Biochemist: The target is an arginine repressor from Coriobacteriia: MRKRQQRHDIIRDIIREHNVKTQRDLANQLQAAGYECTQATISRDIMDMGLVKSREGYYVLPEEMRLQRMVSELVEEVHVAGNMVVVKTFSGGAAGVSAALDKASLRGALGTVAGDNTIMIAAESPEAAVEVERAIDRLRRR

The starting design is a 64-residue minibinder: MSRERRKERRDIISYISILAKMLKKLLRQNRKSGGGDPKIAKLIKKVKRILRVAFYELREVEAQ

The predicted pose of the binder on its target:
Amino acid sequence: MRKRQQRHDIIRDIIREHNVKTQRDLANQLQAAGYECTQATISRDIMDMGLVKSREGYYVLPEEMRLQRMVSELVEEVHVAGNMVVVKTFSGGAAGVSAALDKASLRGALGTVAGDNTIMIAAESPEAAVEVERAIDRLRRR
Amino acid sequence: MSRERRKERRDIISYISILAKMLKKLLRQNRKSGGGDPKIAKLIKKVKRILRVAFYELREVEAQ
Repeated sequence: MRKRQQRHDIIRDIIREHNVKTQRDLANQLQAAGYECTQATISRDIMDMGLVKSREGYYVLPEEMRLQRMVSELVEEVHVAGNMVVVKTFSGGAAGVSAALDKASLRGALGTVAGDNTIMIAAESPEAAVEVERAIDRLRRR
Repeated sequence: MSRERRKERRDIISYISILAKMLKKLLRQNRKSGGGDPKIAKLIKKVKRILRVAFYELREVEAQ
């Protein structure tokens, strides 16, 4: 039985969907999803998965933290055109930002193409494009 | 090293490689401008800072 991997997938979902501030909060969310775990197991999972706390004090996935850093440091502008999101970066920054976007798997984004300073993101609908733009713009504010 | 940590290590190494290429390009641009373009100098500092964090993360993953 793959209980550990299944639990990690559920933890990933929980972290993406909720603001989890404590191991107790995580334990409660896991129990609600049908997983009873000791604090020792949860602590080990946090270390193994590389979970860190944001400045606001809640757990984030490593790929989301890297996306935040890349966007806040390298992204200049974000625009929407129909179902496309256009991200402008500093010179040479598009590859790194695009890689971070791919790893974070933003909801509604189908794929990206990166040049030197521009990323084109294809969204599944114009409404999804607005949500993708909002997600990126929120990270850029830092 | 667990499956999660191996994946994390690969991701960090990939980011370091991408950022190192960016830094190399910026350093070349800085040499061509004679070192006097403050926008390039500021961006070099940004990329070096991001790289420093990435190397720290790599050491943490490898130490676990």

How does it sit?

Structural biologist: Two helices lie against the target. The first runs from target His8 past Met70 to the loop around Gly92, while the second meets target Arg66, Arg69, Glu73 and Phe90. All structures and binding effects here are predictions, not experimental results.

Biochemist: Call the best design so far the template. Swapped residues are the binder's, and their contact partners are the target's. What about valine in place of Leu43, alanine in place of Val53 and tryptophan in place of Glu57?

Structural biologist: Leu43 touches Phe90, Val53 touches Arg69, and Glu57 pairs with Arg66 and Arg69. Predicted affinity falls sharply, leaving no reliable pose. Losing the charge beside those arginines may contribute.

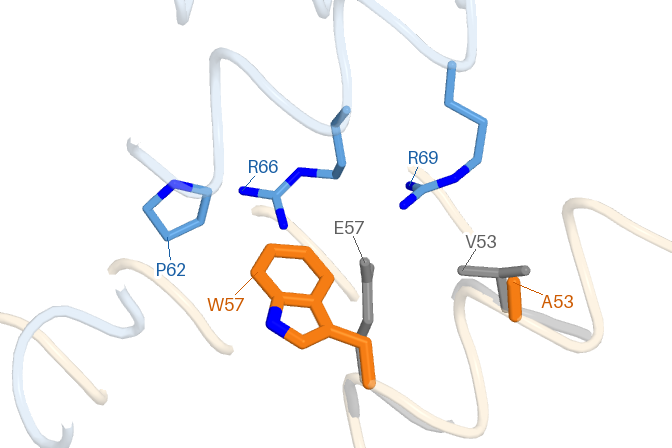
Trp57 and Ala53 overlaid on the template near target Arg66 and Arg69, with old side chains gray, new ones orange and target residues blue. The close-ups each come from a single predicted structure, whose polar contacts are dashed; some don't hold up in repeat predictions, and the text doesn't count them.

Biochemist: Serine in place of both Glu4 and Gln64, and asparagine in place of Gln29?

Structural biologist: Glu4 bonds to His8 and Arg12, Gln64 touches Met47, and Gln29 grazes Ser91. Predicted binding is greatly reduced. Ser4 only brushes Asp48 and Met49 and the others lose contact, suggesting weaker anchoring at the edges.

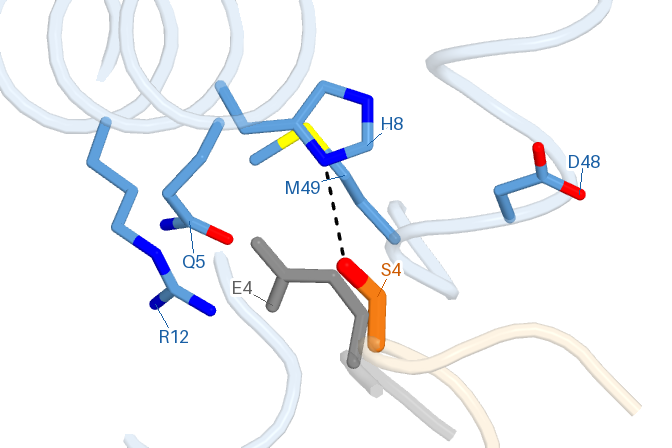
Serine in place of Glu4, near target His8, Arg12 and Asp48.

Biochemist: Aspartate in place of Tyr15, tryptophan in place of Lys46 and phenylalanine in place of Ile50?

Structural biologist: Tyr15 lies against Arg66, Ala99 and Ala100, Lys46 pairs with Glu73, and Ile50 contacts Arg69, Met70, Glu73 and Leu74. This is expected to hurt badly. No dependable pose emerges, perhaps because charge and bulk disrupt the central packing.

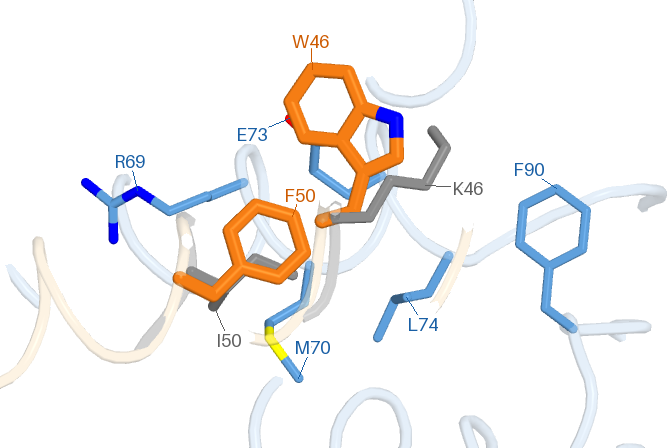
Phe50 and Trp46 overlaid on the template near target Met70, Glu73 and Phe90.

Biochemist: Tyrosine in place of Arg49 and leucine in place of Ile50?

Structural biologist: Both second-helix residues meet Glu73, Arg49 through a salt bridge. Predicted binding is improved, and this becomes the template. Tyr49 rests on Glu73, and Leu50 keeps isoleucine's partners except Met70. Binder Tyr15 gains Met70 and binder Lys46 gains Phe90, so the helices may settle better.

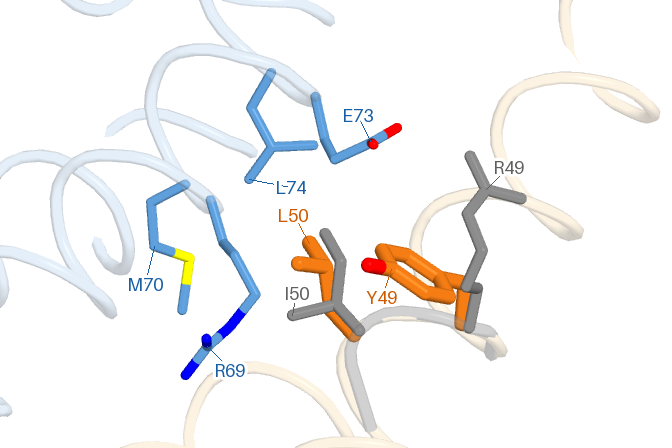
Leu50 and Tyr49 beside target Arg69, Glu73 and Leu74.

Biochemist: Phenylalanine in place of Arg5 and isoleucine in place of Leu19?

Structural biologist: Arg5 touches Asp48 and bonds to Met47's backbone, while Leu19 touches Met70. The pair is computed to be very unfavorable, with no trustworthy placement. A lost hydrogen bond or awkward branching could be responsible.

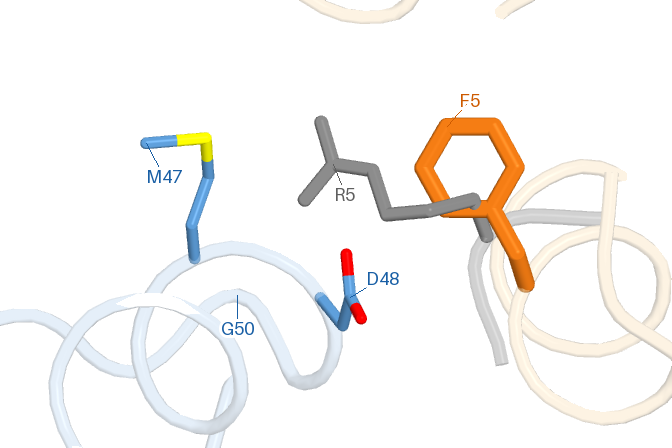
Phe5 overlaid on the template near target Met47 and Asp48.

Biochemist: Glutamine in place of Tyr15 and tryptophan in place of Leu50?

Structural biologist: Tyr15 spans Arg66, Met70, Ala99 and Ala100, and Leu50 meets Arg69, Glu73 and Leu74. Predicted affinity falls steeply, and the pose is uncertain. Glutamine may underfill one site while tryptophan crowds the other.

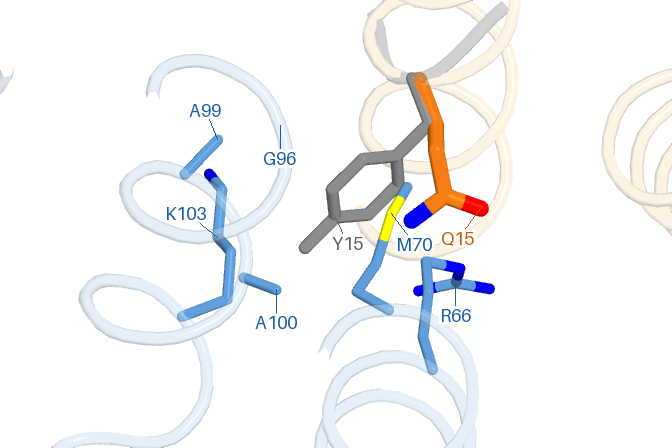
Gln15 overlaid on the template near target Arg66, Met70 and Ala100.

Biochemist: Tyrosine in place of Glu4, arginine in place of Lys39 and phenylalanine in place of Ala54?

Structural biologist: Only Glu4 has steady partners, His8 and Arg12. Predicted affinity rises, and all three swaps carry forward. Tyr4 lies against Asp48 and Met49, bonding to the latter's backbone, and Phe54 covers Arg66 and Met70. Arg39 stays free, so the rings probably supply the gain.

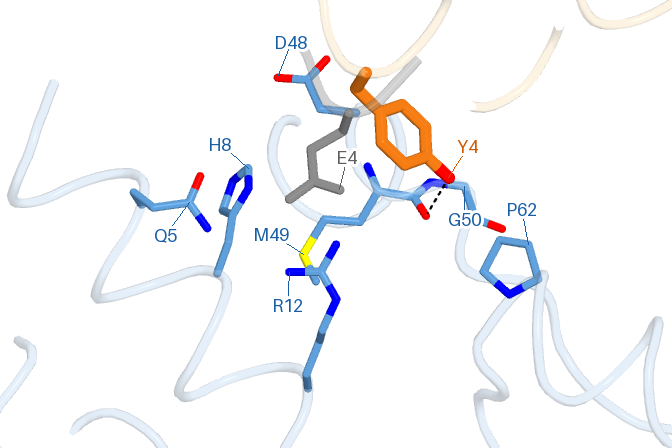
Tyrosine in place of Glu4, near target His8, Asp48 and Met49.

Biochemist: Arginine in place of both Tyr4 and Tyr15, and tryptophan in place of Glu8?

Structural biologist: The tyrosines cover the patches around Met49 and Met70, while Glu8 pairs with Arg66 near the like-charged Glu63. Predicted binding is much reduced, without a credible pose. Arg15 may be repelled by target Arg66 and Lys103.

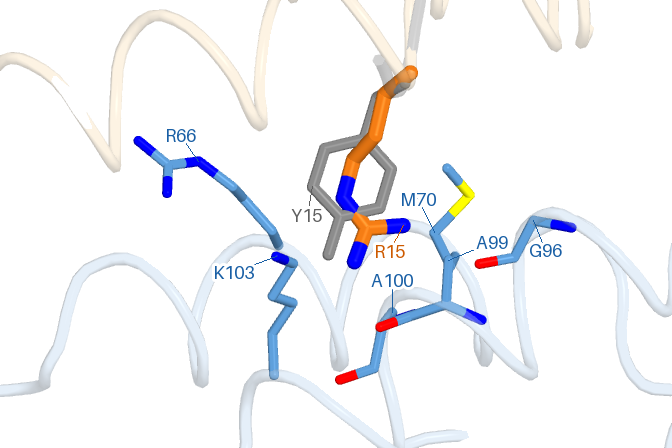
Arg15 overlaid on the template near target Arg66, Met70 and Lys103.

Biochemist: Glutamine in place of Tyr15, with phenylalanine in place of both Leu26 and Leu50?

Structural biologist: Tyr15 covers its Met70 patch, Leu26 grazes Ser91, and Leu50 sits against Leu74 and its neighbors. The design is computed to be strongly unfavorable. Gln15 bonds to the Gly96 and Ala100 backbones, Phe26 meets Gly92, and Phe50 adds Met70, which binder Leu19 loses. These contacts apparently cannot replace the tyrosine's packing.

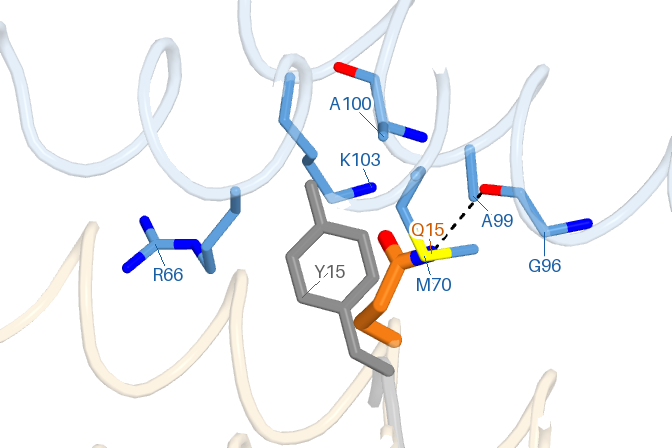
Glutamine in place of Tyr15, near target Gly96 and Ala100.

Biochemist: Tyrosine in place of Glu8 and alanine in place of Lys46?

Structural biologist: Glu8 pairs with Arg66, and Lys46 holds Glu73 and touches Phe90. These swaps are expected to hurt. Tyr8 reaches Pro62 and Ala46 touches Glu73, likely a poor exchange for the salt bridges.

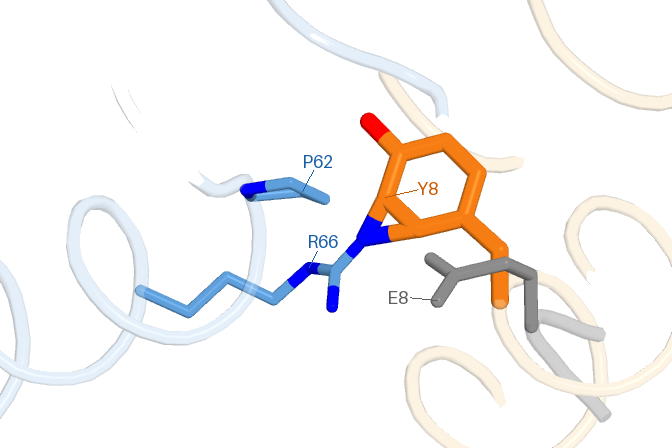
Tyrosine in place of Glu8, near target Pro62 and Arg66.

Biochemist: Serine in place of Met22, methionine in place of Leu43 and aspartate in place of Val53?

Structural biologist: Met22 covers Gly92 and Gly93, Leu43 meets Phe90, and Val53 meets Arg69. Predicted affinity falls. Ser22 bonds to Gly92's backbone, Met43 keeps Phe90, and Asp53 pairs with Arg69. Polar bonds may not repay the lost nonpolar packing.

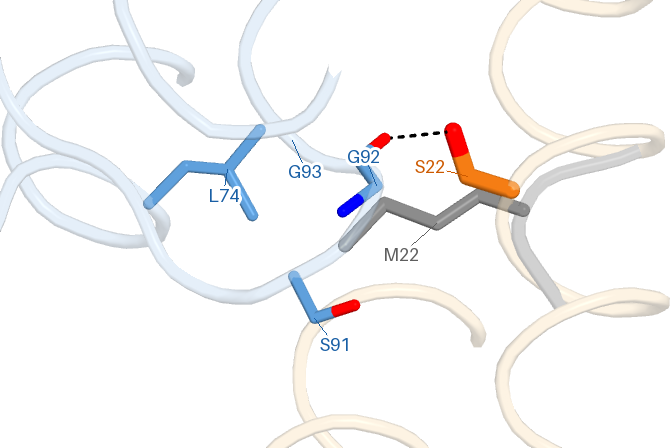
Serine in place of Met22, near target Gly92 and Gly93.

Biochemist: Asparagine in place of Ser2, serine in place of Glu8 and phenylalanine in place of Met22?

Structural biologist: Ser2 has no steady partner, Glu8 sits by Arg66 and Glu63, and Met22 covers the glycines. This is expected to help, and becomes the template. Asn2 bonds to Asp48's backbone, Ser8 bonds to Arg66, and Phe22 adds Ser91. Plausibly, serine relieves repulsion and the flat ring suits the exposed loop backbone.

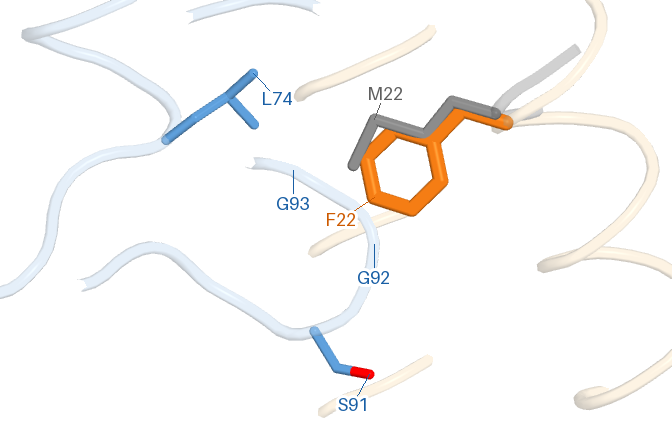
Phenylalanine in place of Met22, near target Ser91, Gly92 and Gly93.

Biochemist: Tyrosine in place of Leu43, arginine in place of Lys46 and aspartate in place of Phe54?

Structural biologist: Leu43 and Lys46 touch Phe90, Lys46 also holds Glu73, and Phe54 covers Arg66 and Met70. Predicted binding is reduced. Tyr43 adds Leu74 and Glu76, Arg46 keeps Glu73, and Asp54 pairs with Arg66. Uncovering target Met70 may outweigh the additions.

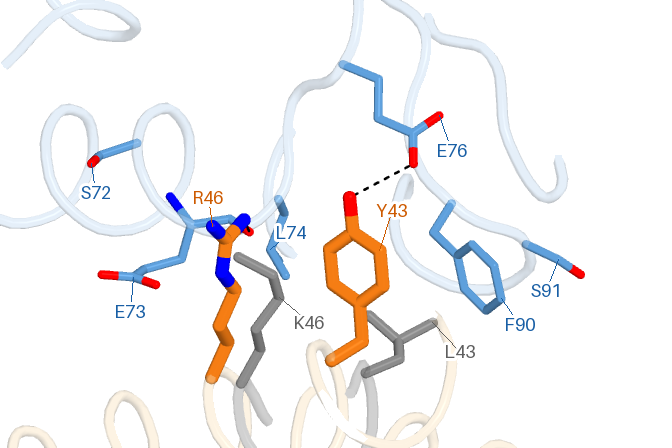
Tyr43 and Arg46 beside target Glu73, Glu76 and Phe90.

Biochemist: Lysine in place of both Arg3 and Phe54?

Structural biologist: Arg3 bonds to Gln5, and Phe54 lies on Arg66 and Met70. Predicted affinity falls a long way, with no reliable placement. Lys54 probably sacrifices packing while bringing like charges together.

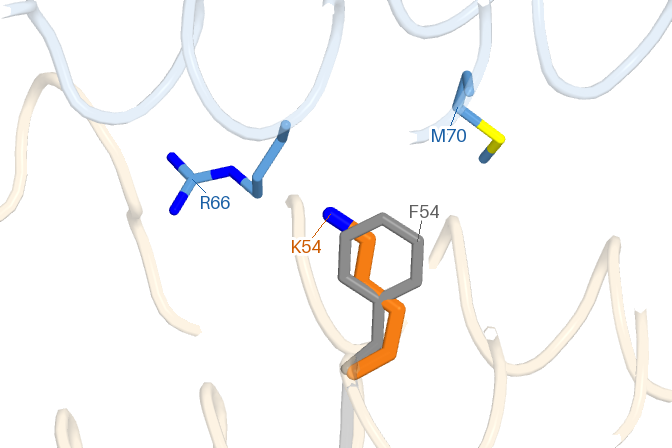
Lys54 overlaid on the template near target Arg66 and Met70.

Biochemist: Alanine in place of Ser8, methionine in place of Leu43 and glutamine in place of Val53?

Structural biologist: Their partners are Arg66, Phe90 and Arg69, respectively. Predicted binding is essentially unchanged, so the template stays. Ala8 merely grazes Arg66, but Met43 and Gln53 keep their partners, suggesting tolerant positions.

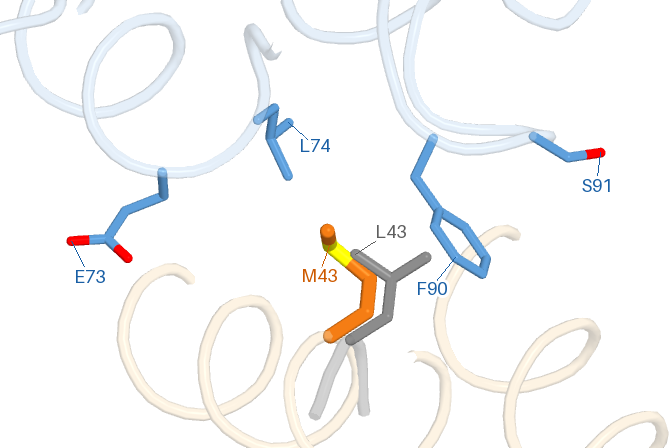
Methionine in place of Leu43, near target Phe90.

Biochemist: Histidine in place of Arg3, valine in place of Phe22 and leucine in place of Phe54?

Structural biologist: Arg3 holds Gln5, while the rings cover the Gly92 loop and the Met70 patch. This is expected to hurt severely. The pose is unresolved, possibly because smaller side chains cannot span those surfaces.

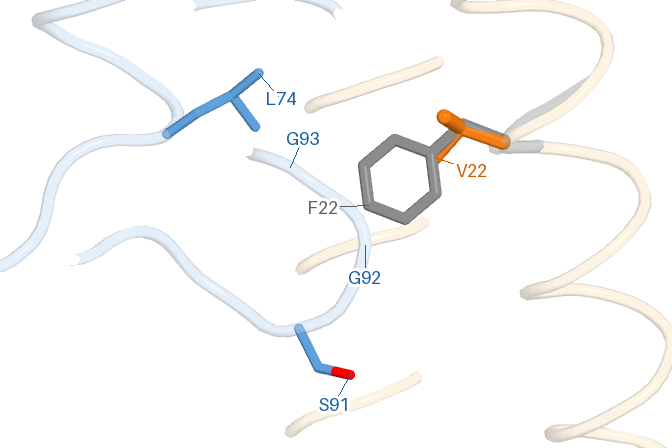
Val22 overlaid on the template near target Ser91, Gly92 and Gly93.

Biochemist: Glutamate in place of Tyr4, arginine in place of Tyr49 and alanine in place of Phe54?

Structural biologist: Tyr4 contacts His8, Asp48 and Met49, Tyr49 touches Glu73, and Phe54 covers Arg66 and Met70. Restoring these starting residues is computed to be unfavorable. Glu4 and Arg49 regain their salt bridges, but Ala54 reaches nothing. Together, the rings seem worth more.

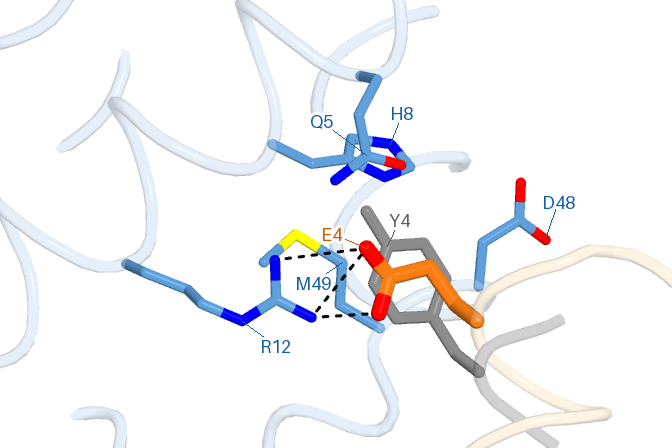
Glutamate in place of Tyr4, near target His8, Arg12 and Met49.

Biochemist: Methionine in place of Lys46 and tyrosine in place of Phe54?

Structural biologist: Lys46 grips Glu73's side chain and backbone, and Phe54 rests on Arg66 and Met70. Predicted binding is sharply reduced, with no convincing pose. Methionine cannot make lysine's bonds, and the added hydroxyl may fit poorly, but neither swap is isolated.

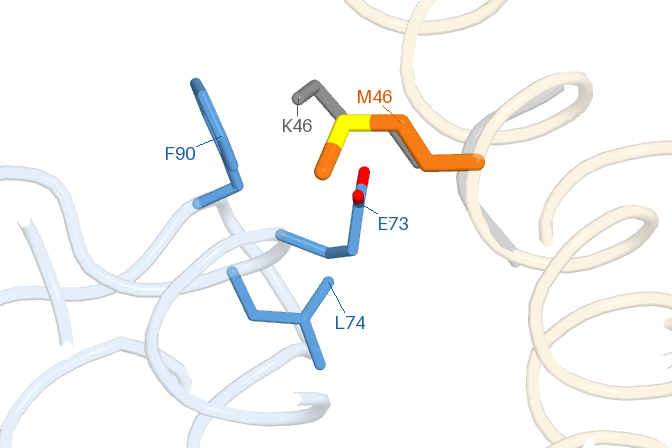
Met46 overlaid on the template near target Glu73 and Phe90.

Biochemist: Alanine in place of both Arg3 and Tyr15, and asparagine in place of Asp11?

Structural biologist: Arg3 bonds to Gln5, Tyr15 covers the central patch, and Asp11 pairs with Lys103. Predicted affinity falls heavily. Ala3 loses contact, Ala15 only brushes Met70, and Asn11 hydrogen-bonds to Lys103 without a salt bridge. The missing ring is a likely contributor.

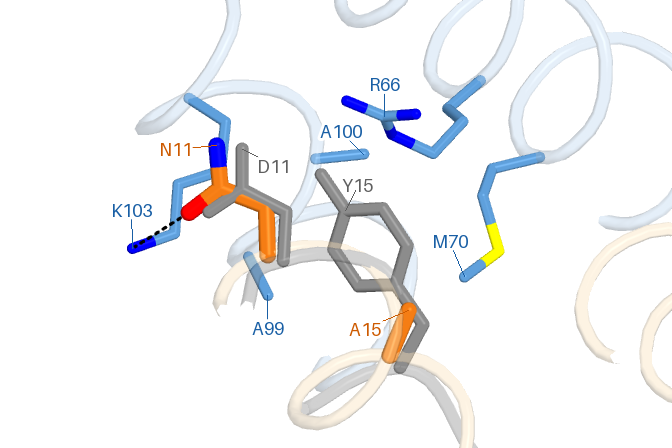
Ala15 and Asn11 near target Met70, Ala100 and Lys103.

Biochemist: Which design is best overall?

Structural biologist: The current template, carrying Asn2, Tyr4, Ser8, Phe22, Arg39, Tyr49, Leu50 and Phe54: MNRYRRKSRRDIISYISILAKFLKKLLRQNRKSGGGDPRIAKLIKKVKYLLRVFFYELREVEAQ

Its predicted binding is greatly improved over the start, and its interface is modelled with confidence.

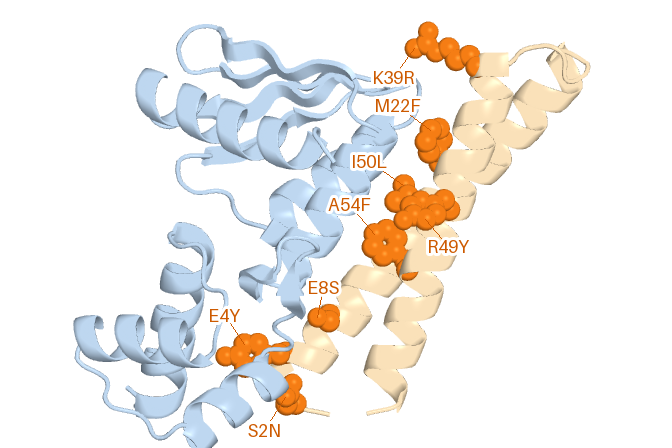
The final complex, with the target pale blue, the binder pale orange and changed side chains as orange spheres.

Biochemist: What does this target want from a binder?

Structural biologist: The predictions favor a nonpolar core around target Met70, built from binder Tyr15, Leu19, Leu50 and Phe54. They also favor rings on either side, with Phe22 over the target's glycine loop and Tyr4 against its His8 and Met49. Complementary charges surround the core: binder Asp11, Lys25, Lys46 and Glu57 pair with target Lys103, Asp116, Glu73 and Arg66, respectively. Binder position 8 appears to suit a small neutral residue, while 43 and 53 allow some variety.

The predictions argue against replacing the binder's rings with small or charged residues, or removing the charge of Lys46. Every design that replaces Tyr15 or Phe54 fares worse, even when new polar bonds form. Because the swaps come in groups, each position's share remains an inference.